The target is glutathione-specific gamma-glutamylcyclotransferase from Ahrensia sp. R2A130: MIERGGESGQTSMTQDQVPADHFWVFGYGSLMWKPGFDYLERQRATMHGVHRSPCIFSWVHRGTVASPGIVMGLDEGGFCEGVAFKVNMNQQREVVDYLRARELVTNVYIEVTREGHLDNGETVPMLCYVADTTHQQYADNLSIDALVAQISGAEGQSGKNEDYILDTVEKMREMEIHDERMEAVAARLSRPG

The starting minibinder has 93 residues: MVEVEIDYNEEYIPEEIKEVVKEAKEYILENAEELWDKYADEGKVIEVEFGDLPEGIKSAKLGFFKDKNGNLVVILLLLDDDIEYAIIYTLKR

Co-folded model of the target and the binder:
Amino acid sequence: MIERGGESGQTSMTQDQVPADHFWVFGYGSLMWKPGFDYLERQRATMHGVHRSPCIFSWVHRGTVASPGIVMGLDEGGFCEGVAFKVNMNQQREVVDYLRARELVTNVYIEVTREGHLDNGETVPMLCYVADTTHQQYADNLSIDALVAQISGAEGQSGKNEDYILDTVEKMREMEIHDERMEAVAARLSRPG
Amino acid sequence: MVEVEIDYNEEYIPEEIKEVVKEAKEYILENAEELWDKYADEGKVIEVEFGDLPEGIKSAKLGFFKDKNGNLVVILLLLDDDIEYAIIYTLKR
Repeated sequence: MIERGGESGQTSMTQDQVPADHFWVFGYGSLMWKPGFDYLERQRATMHGVHRSPCIFSWVHRGTVASPGIVMGLDEGGFCEGVAFKVNMNQQREVVDYLRARELVTNVYIEVTREGHLDNGETVPMLCYVADTTHQQYADNLSIDALVAQISGAEGQSGKNEDYILDTVEKMREMEIHDERMEAVAARLSRPG
Repeated sequence: MVEVEIDYNEEYIPEEIKEVVKEAKEYILENAEELWDKYADEGKVIEVEFGDLPEGIKSAKLGFFKDKNGNLVVILLLLDDDIEYAIIYTLKR
């Protein structure tokens, strides 16, 4: 077989320098069913090195400062099954501005781009928002028992923390998004007290 | 001397809450010593009104608690539709 020769491939041969016509956004919580932006495709995806967990204090929506609730964040370790949205690059500014306003007003989340694995077998970079584990609103990596205790009895201006968690799990089931940790929390919350 | 550290992204504050965030920031900066003296040992939540709420904001309150490092955390709590904002100031002495 003849080896490639000739000119530098960096200057003459790469077609992958064509500007991208899309980007991907990864959702692990309410973004999965309520993205709030237009998209070209939606498919299941898995992101490694992070996992979905109730790990962010809620002081108004699902609790009070005296009795905080806890809502979803993307925490360190493990893996997360979620949803990837393919978004037209011509809408990048509007969508990213929307997501930043939705996610980054408090410093509890960090905007990153990480590899995600699409159900179709592709691996692509995905924009996502991960928890800053040093932030005061980060509720530590609680055990299932501690999560259940925190969620039970917490109520804010948008209702019971328990209902938020159970509704989230039901939506994940409807979307066939699997999460053993969240199923364990939901099972504990559903027991008669 | 009580120093005030801001722990939020001013660049990303939505227009509809910028006024209330600005008013709270000014209040906290101007009153940092008094807030520390009054609330650092109590660790309790109070409701503090910041003028008329902007359209779309259901509530605006201040909360106070002491963190694990002994700082006084002051939180402006805002509810806007489905979004909860926790605008955090850390007071250090």

The site consists largely of target loops, including Trp59, Val60, His61 and Val65, along with Leu104 and Val105 on a helix. The binder faces it with several strands and loops. Every structure and binding effect here is inferred by computation, not observed. Each mutant is built on the best design so far, called the template.

## Positions 7 and 84

Do Asp7Glu and Glu84Gln make this binder stickier? No, it is predicted to be less sticky, and its placement is uncertain. Binder Asp7 hydrogen-bonds to target Asn107 and His135, and binder Glu84 to target Ser58 and the backbone of Trp59, Val60 and His61. Lengthening one acid or neutralizing the other could upset these bonds.

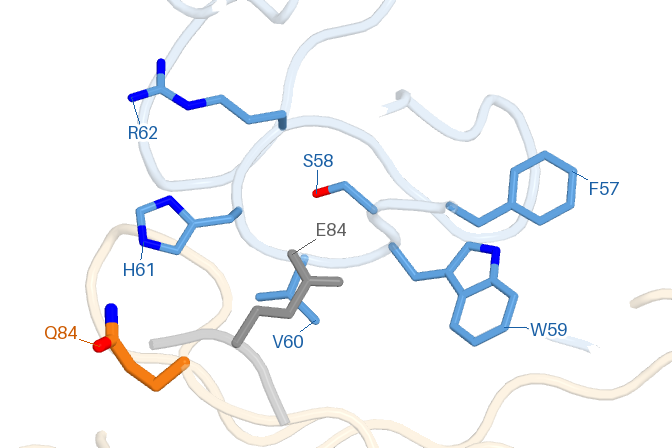
Glu84Gln is overlaid on the template's pose near target Ser58 to His61, with the old side chain gray, the new orange and the target blue. Here and below, any dashes link polar atoms that lie close in one sampled model; a bond that most other predictions lack is treated as absent in the text.

## Positions 44 and 81

Is the Lys44Met, Asp81Glu mutant a stronger binder? Yes, it is predicted to be much stronger, and it becomes the template. Neither Lys nor Met at loop position 44 keeps a steady contact, and Glu81 only grazes target His61 and Ser158. Binder Glu47 gains a hydrogen bond to target Val65's backbone, but the replacements' own contacts do not explain the gain.

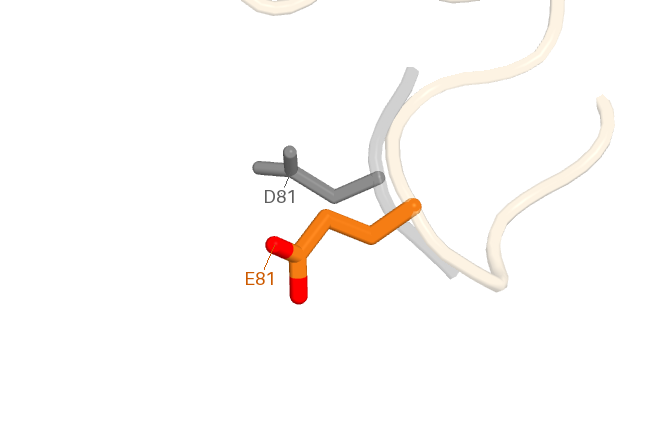
Asp81Glu is shown, with no target residue near enough to draw.

## Positions 7 and 78

If the template acquires Asp7Leu and Leu78Pro, which way does binding move? Sharply downward, most likely, with no reliable pose. Leucine cannot make Asp7's hydrogen bonds to target Asn107 and His135. Binder Leu78 only brushes target Val60, but proline lacks a backbone NH and may disrupt its strand.

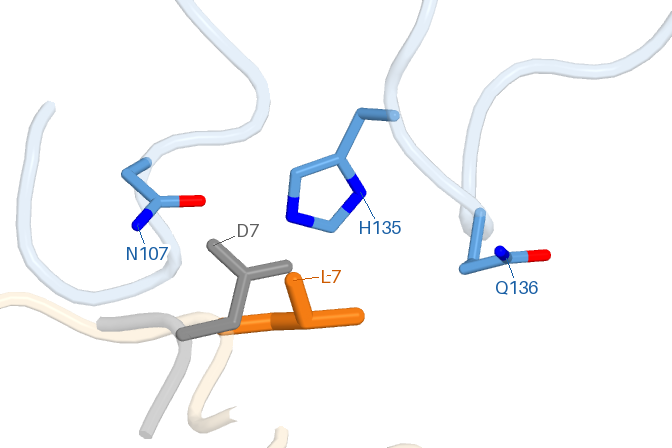
Asp7Leu is shown with target Asn107, His135 and Gln136.

## Positions 14 and 84

Do Pro14Leu and Glu84Val enhance binding? No, predicted binding falls steeply and the pose is in doubt. The binder's loop residue Pro14 has only slight contact with target Ala101 and Val105. The likelier cause is Val84, whose side chain cannot hydrogen-bond to the target's Ser58 to His61 stretch.

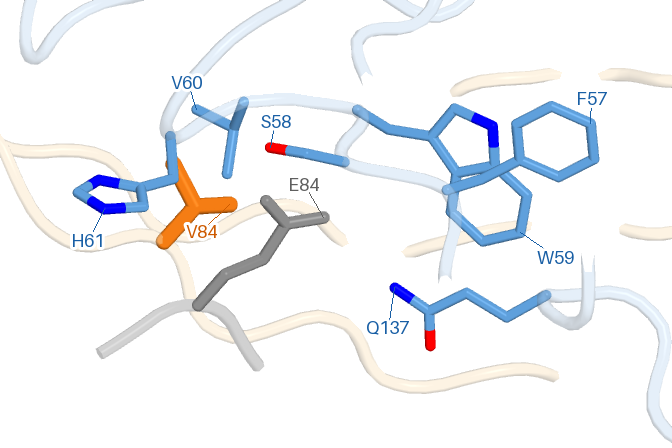
Glu84Val is overlaid on the template's pose near target Ser58 to His61.

## Positions 79 and 85

Do Leu79Ile and Tyr85Glu make the binder stickier? No, it is expected to be far less sticky, with no dependable placement. On neighboring binder strands, Leu79 rests against target Val60, His61 and Gln157, and Tyr85 against target Val105. Isoleucine may fit differently, and glutamate would bring charge to a nonpolar contact.

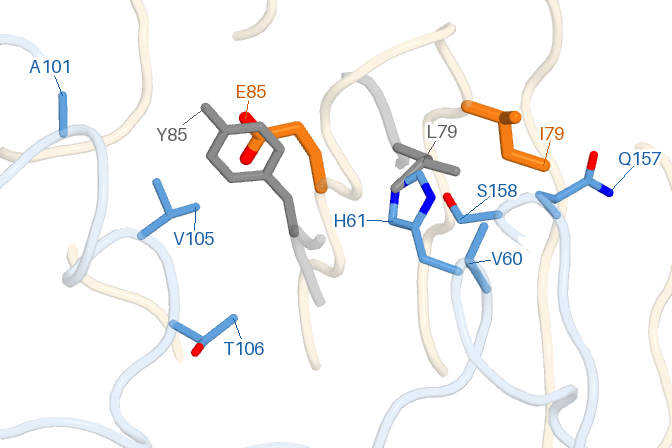
Leu79Ile and Tyr85Glu are shown with target Val60, His61, Val105 and Gln157.

## Positions 59, 65 and 69

Is the Ser59Lys, Phe65Leu, Asn69Asp mutant stronger? No, it is predicted to be much weaker. Binder Leu65 still meets target Trp59 and Val65, but binder Lys59 loses serine's light touch on target Val60 and Gln157, and position 69 remains without steady contact. The binder shifts, gaining some contacts while losing hydrogen bonds from its Asn9 and Glu47. No single replacement can be blamed.

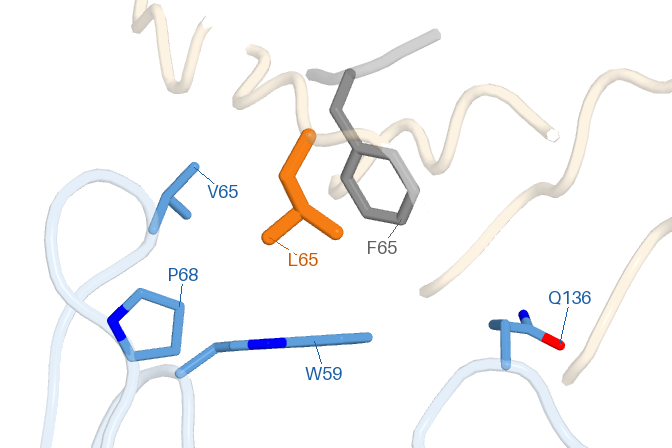
Phe65Leu is shown with target Trp59, Val65 and Gln136.

## Position 88

Where would Ile88Val move binding? Far downward, most likely, and no convincing pose emerges. From its strand, binder Ile88 lies against target Trp59. Valine is just one carbon smaller, which suggests that covering this broad indole ring takes isoleucine's full reach.

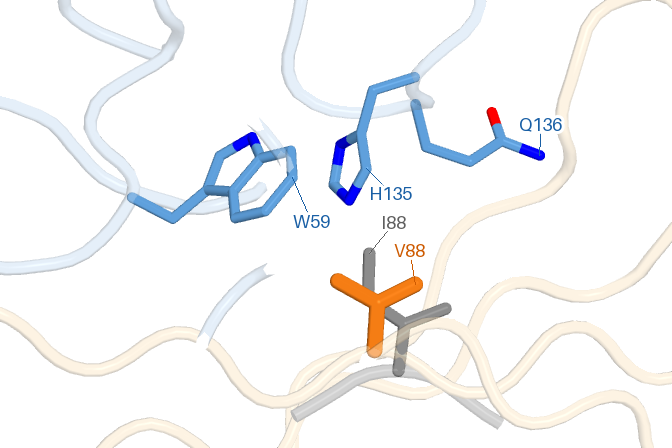
Ile88Val is shown with target Trp59, His135 and Gln136.

## Positions 79, 85 and 86

Do Leu79Glu, Tyr85Arg and Ala86Val enhance binding? No, they greatly reduce predicted binding. Binder Glu79 gives up the packing on target Val60 and His61, and Arg85 merely skims target Ala101 and Val105. Binder Val86 still meets target Trp59 but loses a backbone hydrogen bond to Thr106, and contacts from binder Glu47 and Leu77 also go. Charges probably suit these nonpolar patches poorly.

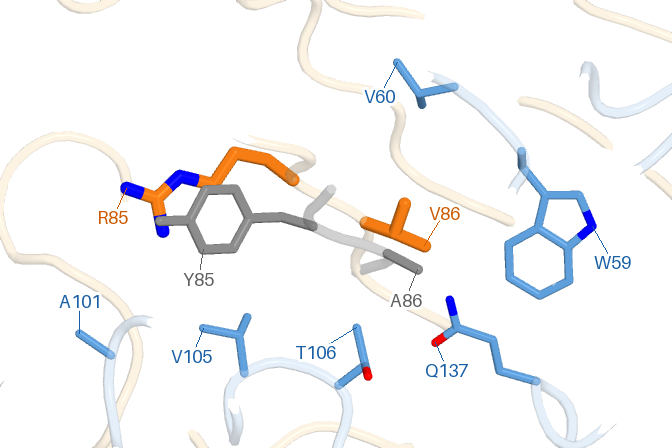
Ala86Val and Tyr85Arg are shown with target Trp59, Val105 and Thr106.

## Position 47

Does Glu47Lys make the binder stickier? No, it is modelled as much less sticky, with an unreliable pose. The binder's strand residue Glu47 lies against target Val65 and hydrogen-bonds to its backbone. A carboxylate can accept a bond from a backbone NH and lysine's ammonium cannot, which may explain the loss.

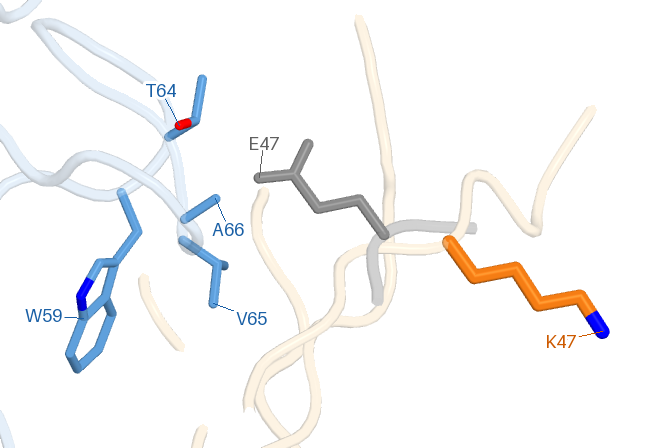
Glu47Lys is overlaid on the template's pose near target Thr64, Val65 and Ala66.

## Positions 13 and 79

Is the Ile13Leu, Leu79Phe mutant a stronger binder? No, it is predicted to be weaker. Binder position 13 grazes target Val105 either way, and Phe79 keeps leucine's contacts with target Val60, His61 and Gln157. The ring may fit less comfortably, but the contacts reveal no cause.

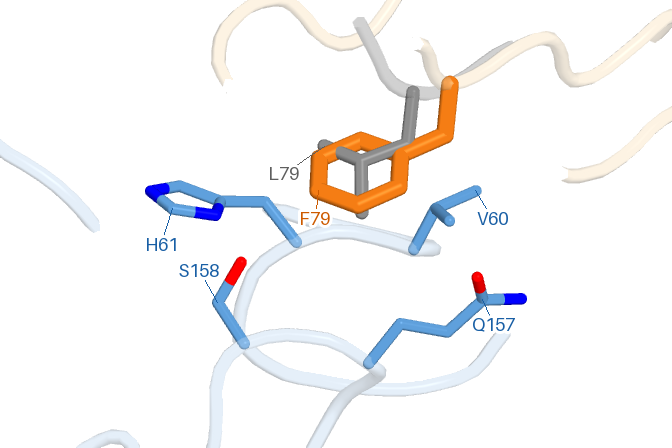
Leu79Phe is shown with target Val60, His61 and Gln157.

## Position 65

Which way would Phe65Met move binding? Upward, by prediction, so this mutant becomes the template. On its strand, binder Met65 retains the packing on target Trp59 and Val65 and also reaches Gln136, while binder Pro14 settles against target Ala101. A flexible nonpolar chain may follow this surface better than a rigid ring.

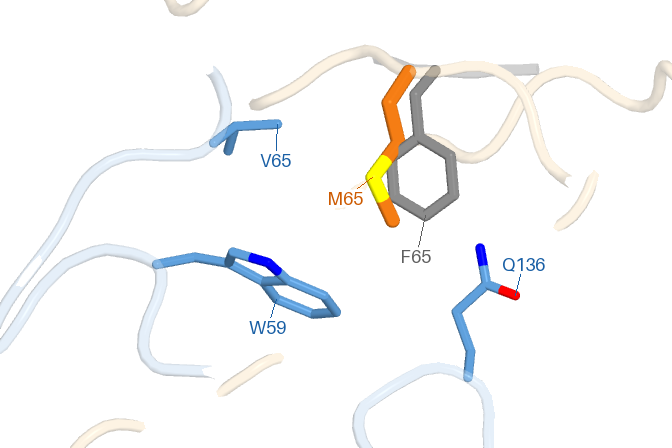
Phe65Met is shown with target Trp59, Val65 and Gln136.

## Positions 12, 77 and 82

Do Tyr12Trp, Leu77Val and Asp82Asn enhance binding? No, computed binding drops sharply and the placement is unsure. Binder Tyr12 leans on target Arg100 and Leu104, Leu77 covers target Trp59 and Val60, and Asp82 brushes target His61. Tryptophan may crowd the helix, valine may fall short, or the lost charge may matter.

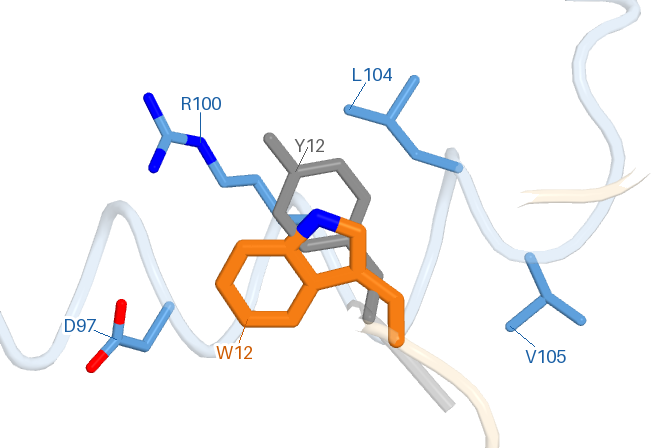
Tyr12Trp is shown with target Arg100, Leu104 and Val105.

## Positions 12, 83 and 87

Do Tyr12Ile, Ile83Gly and Ile87Phe make the binder stickier? Yes, it is predicted to be stickier, and all three enter the template. Binder Ile12 keeps target Arg100 and Leu104 and adds Val105, while Phe87 extends from target Val105 to Thr106. Gly83 gives up isoleucine's contact with target Arg102. Binder Tyr8 and Tyr85 also reach target Thr106, and binder Ser59 hydrogen-bonds to target Gln157, though binder Asp7 and Asn9 lose some contacts. Broader nonpolar coverage plausibly helps, but the credit cannot be divided.

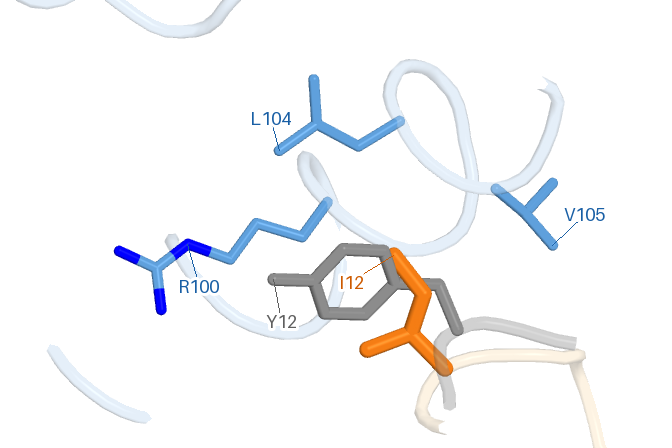
Tyr12Ile is shown with target Arg100, Leu104 and Val105.

## Position 59

Is the Ser59Pro mutant stronger? No, it is expected to be weaker. Binder Ser59 hydrogen-bonds to target Gln157, whereas proline has no hydroxyl and makes no lasting contact. Binder Met65 also loses target Val65, perhaps because proline disturbs the strand it shares with Met65.

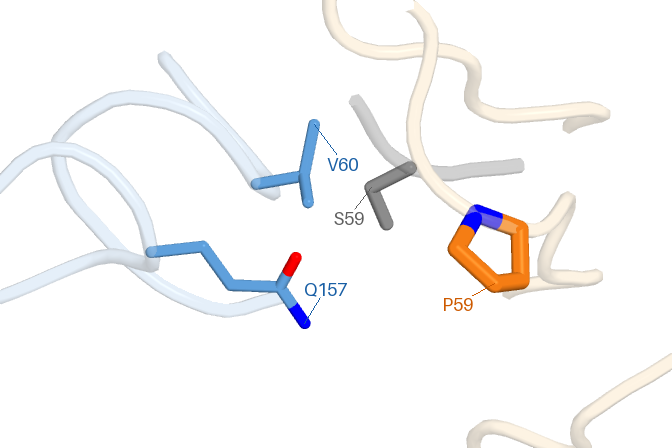
Ser59Pro is shown with target Val60 and Gln157.

## Positions 7 and 84 revisited

Where would Asp7His and Glu84Ser take binding? Steeply downward, most likely, without a trustworthy pose. Histidine may not reproduce Asp7's bonds to target Asn107 and His135. Serine is probably too short for Glu84's network, which now includes target Gln137.

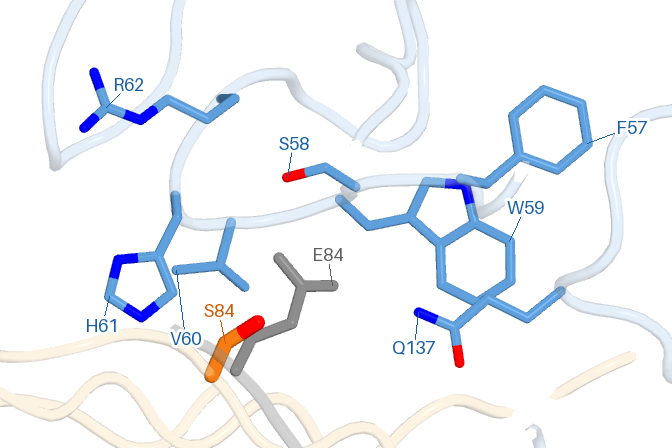
Glu84Ser is shown with target Ser58 to His61 and Gln137.

## Position 12

Does Ile12Ser enhance binding? No, it reduces predicted binding. In its loop, binder Ile12 nestles against target Arg100, Leu104 and Val105, while serine only skims the latter two. Binder Tyr8, Ile13 and Tyr85 also lose contacts, though Pro14 and Leu79 gain some. A small polar side chain seems to cover this helix poorly.

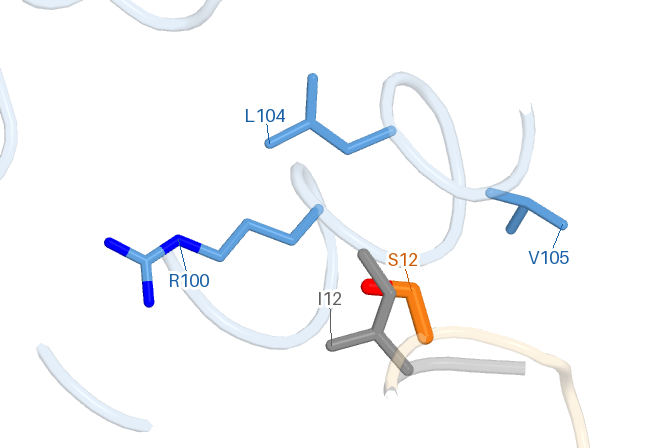
Ile12Ser is shown with target Arg100, Leu104 and Val105.

## What the target wants

The best design carries Tyr12Ile, Lys44Met, Phe65Met, Asp81Glu, Ile83Gly and Ile87Phe, and is predicted to bind far better than the start, in a well-defined pose.

Its sequence is: MVEVEIDYNEEIIPEEIKEVVKEAKEYILENAEELWDKYADEGMVIEVEFGDLPEGIKSAKLGFMKDKNGNLVVILLLLDEDGEYAFIYTLKR

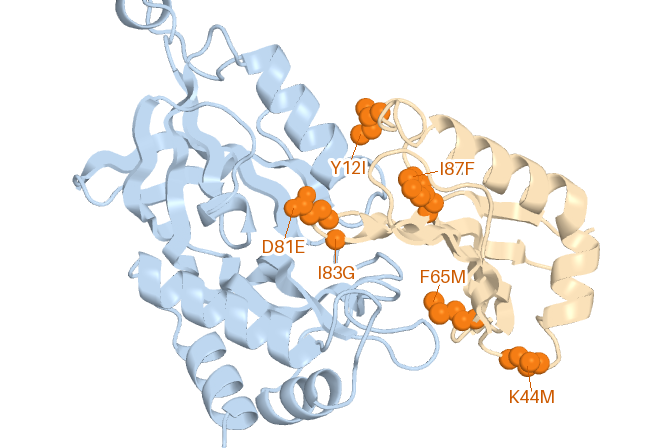
The final complex shows the target in pale blue, the binder in pale orange and the changed side chains as orange spheres.

The predictions favor nonpolar cover on two patches. Target Trp59 and Val60 take binder Met65, Ile75, Leu77, Leu79, Ala86 and Ile88. The patch around target Val105 takes binder Ile12, Ile13, Tyr85 and Phe87. Single replacements support methionine over phenylalanine at 65, and isoleucine over valine at 88 and over serine at 12.

They also favor well-placed polar groups: binder Glu47 at target Val65's backbone, binder Ser59 at target Gln157, binder Glu84 along target Ser58 to His61, and binder Asp7 at target Asn107 and His135. The last two were only changed alongside other residues, so their separate importance is less certain. Binder Glu81 and Asp82 add modelled salt bridges to target Lys34.

On these predictions, a binder should avoid shortening the side chains that cover target Trp59, placing charges on the nonpolar patches, putting proline in its contacting strands, or replacing the acids at its positions 7, 47 and 84.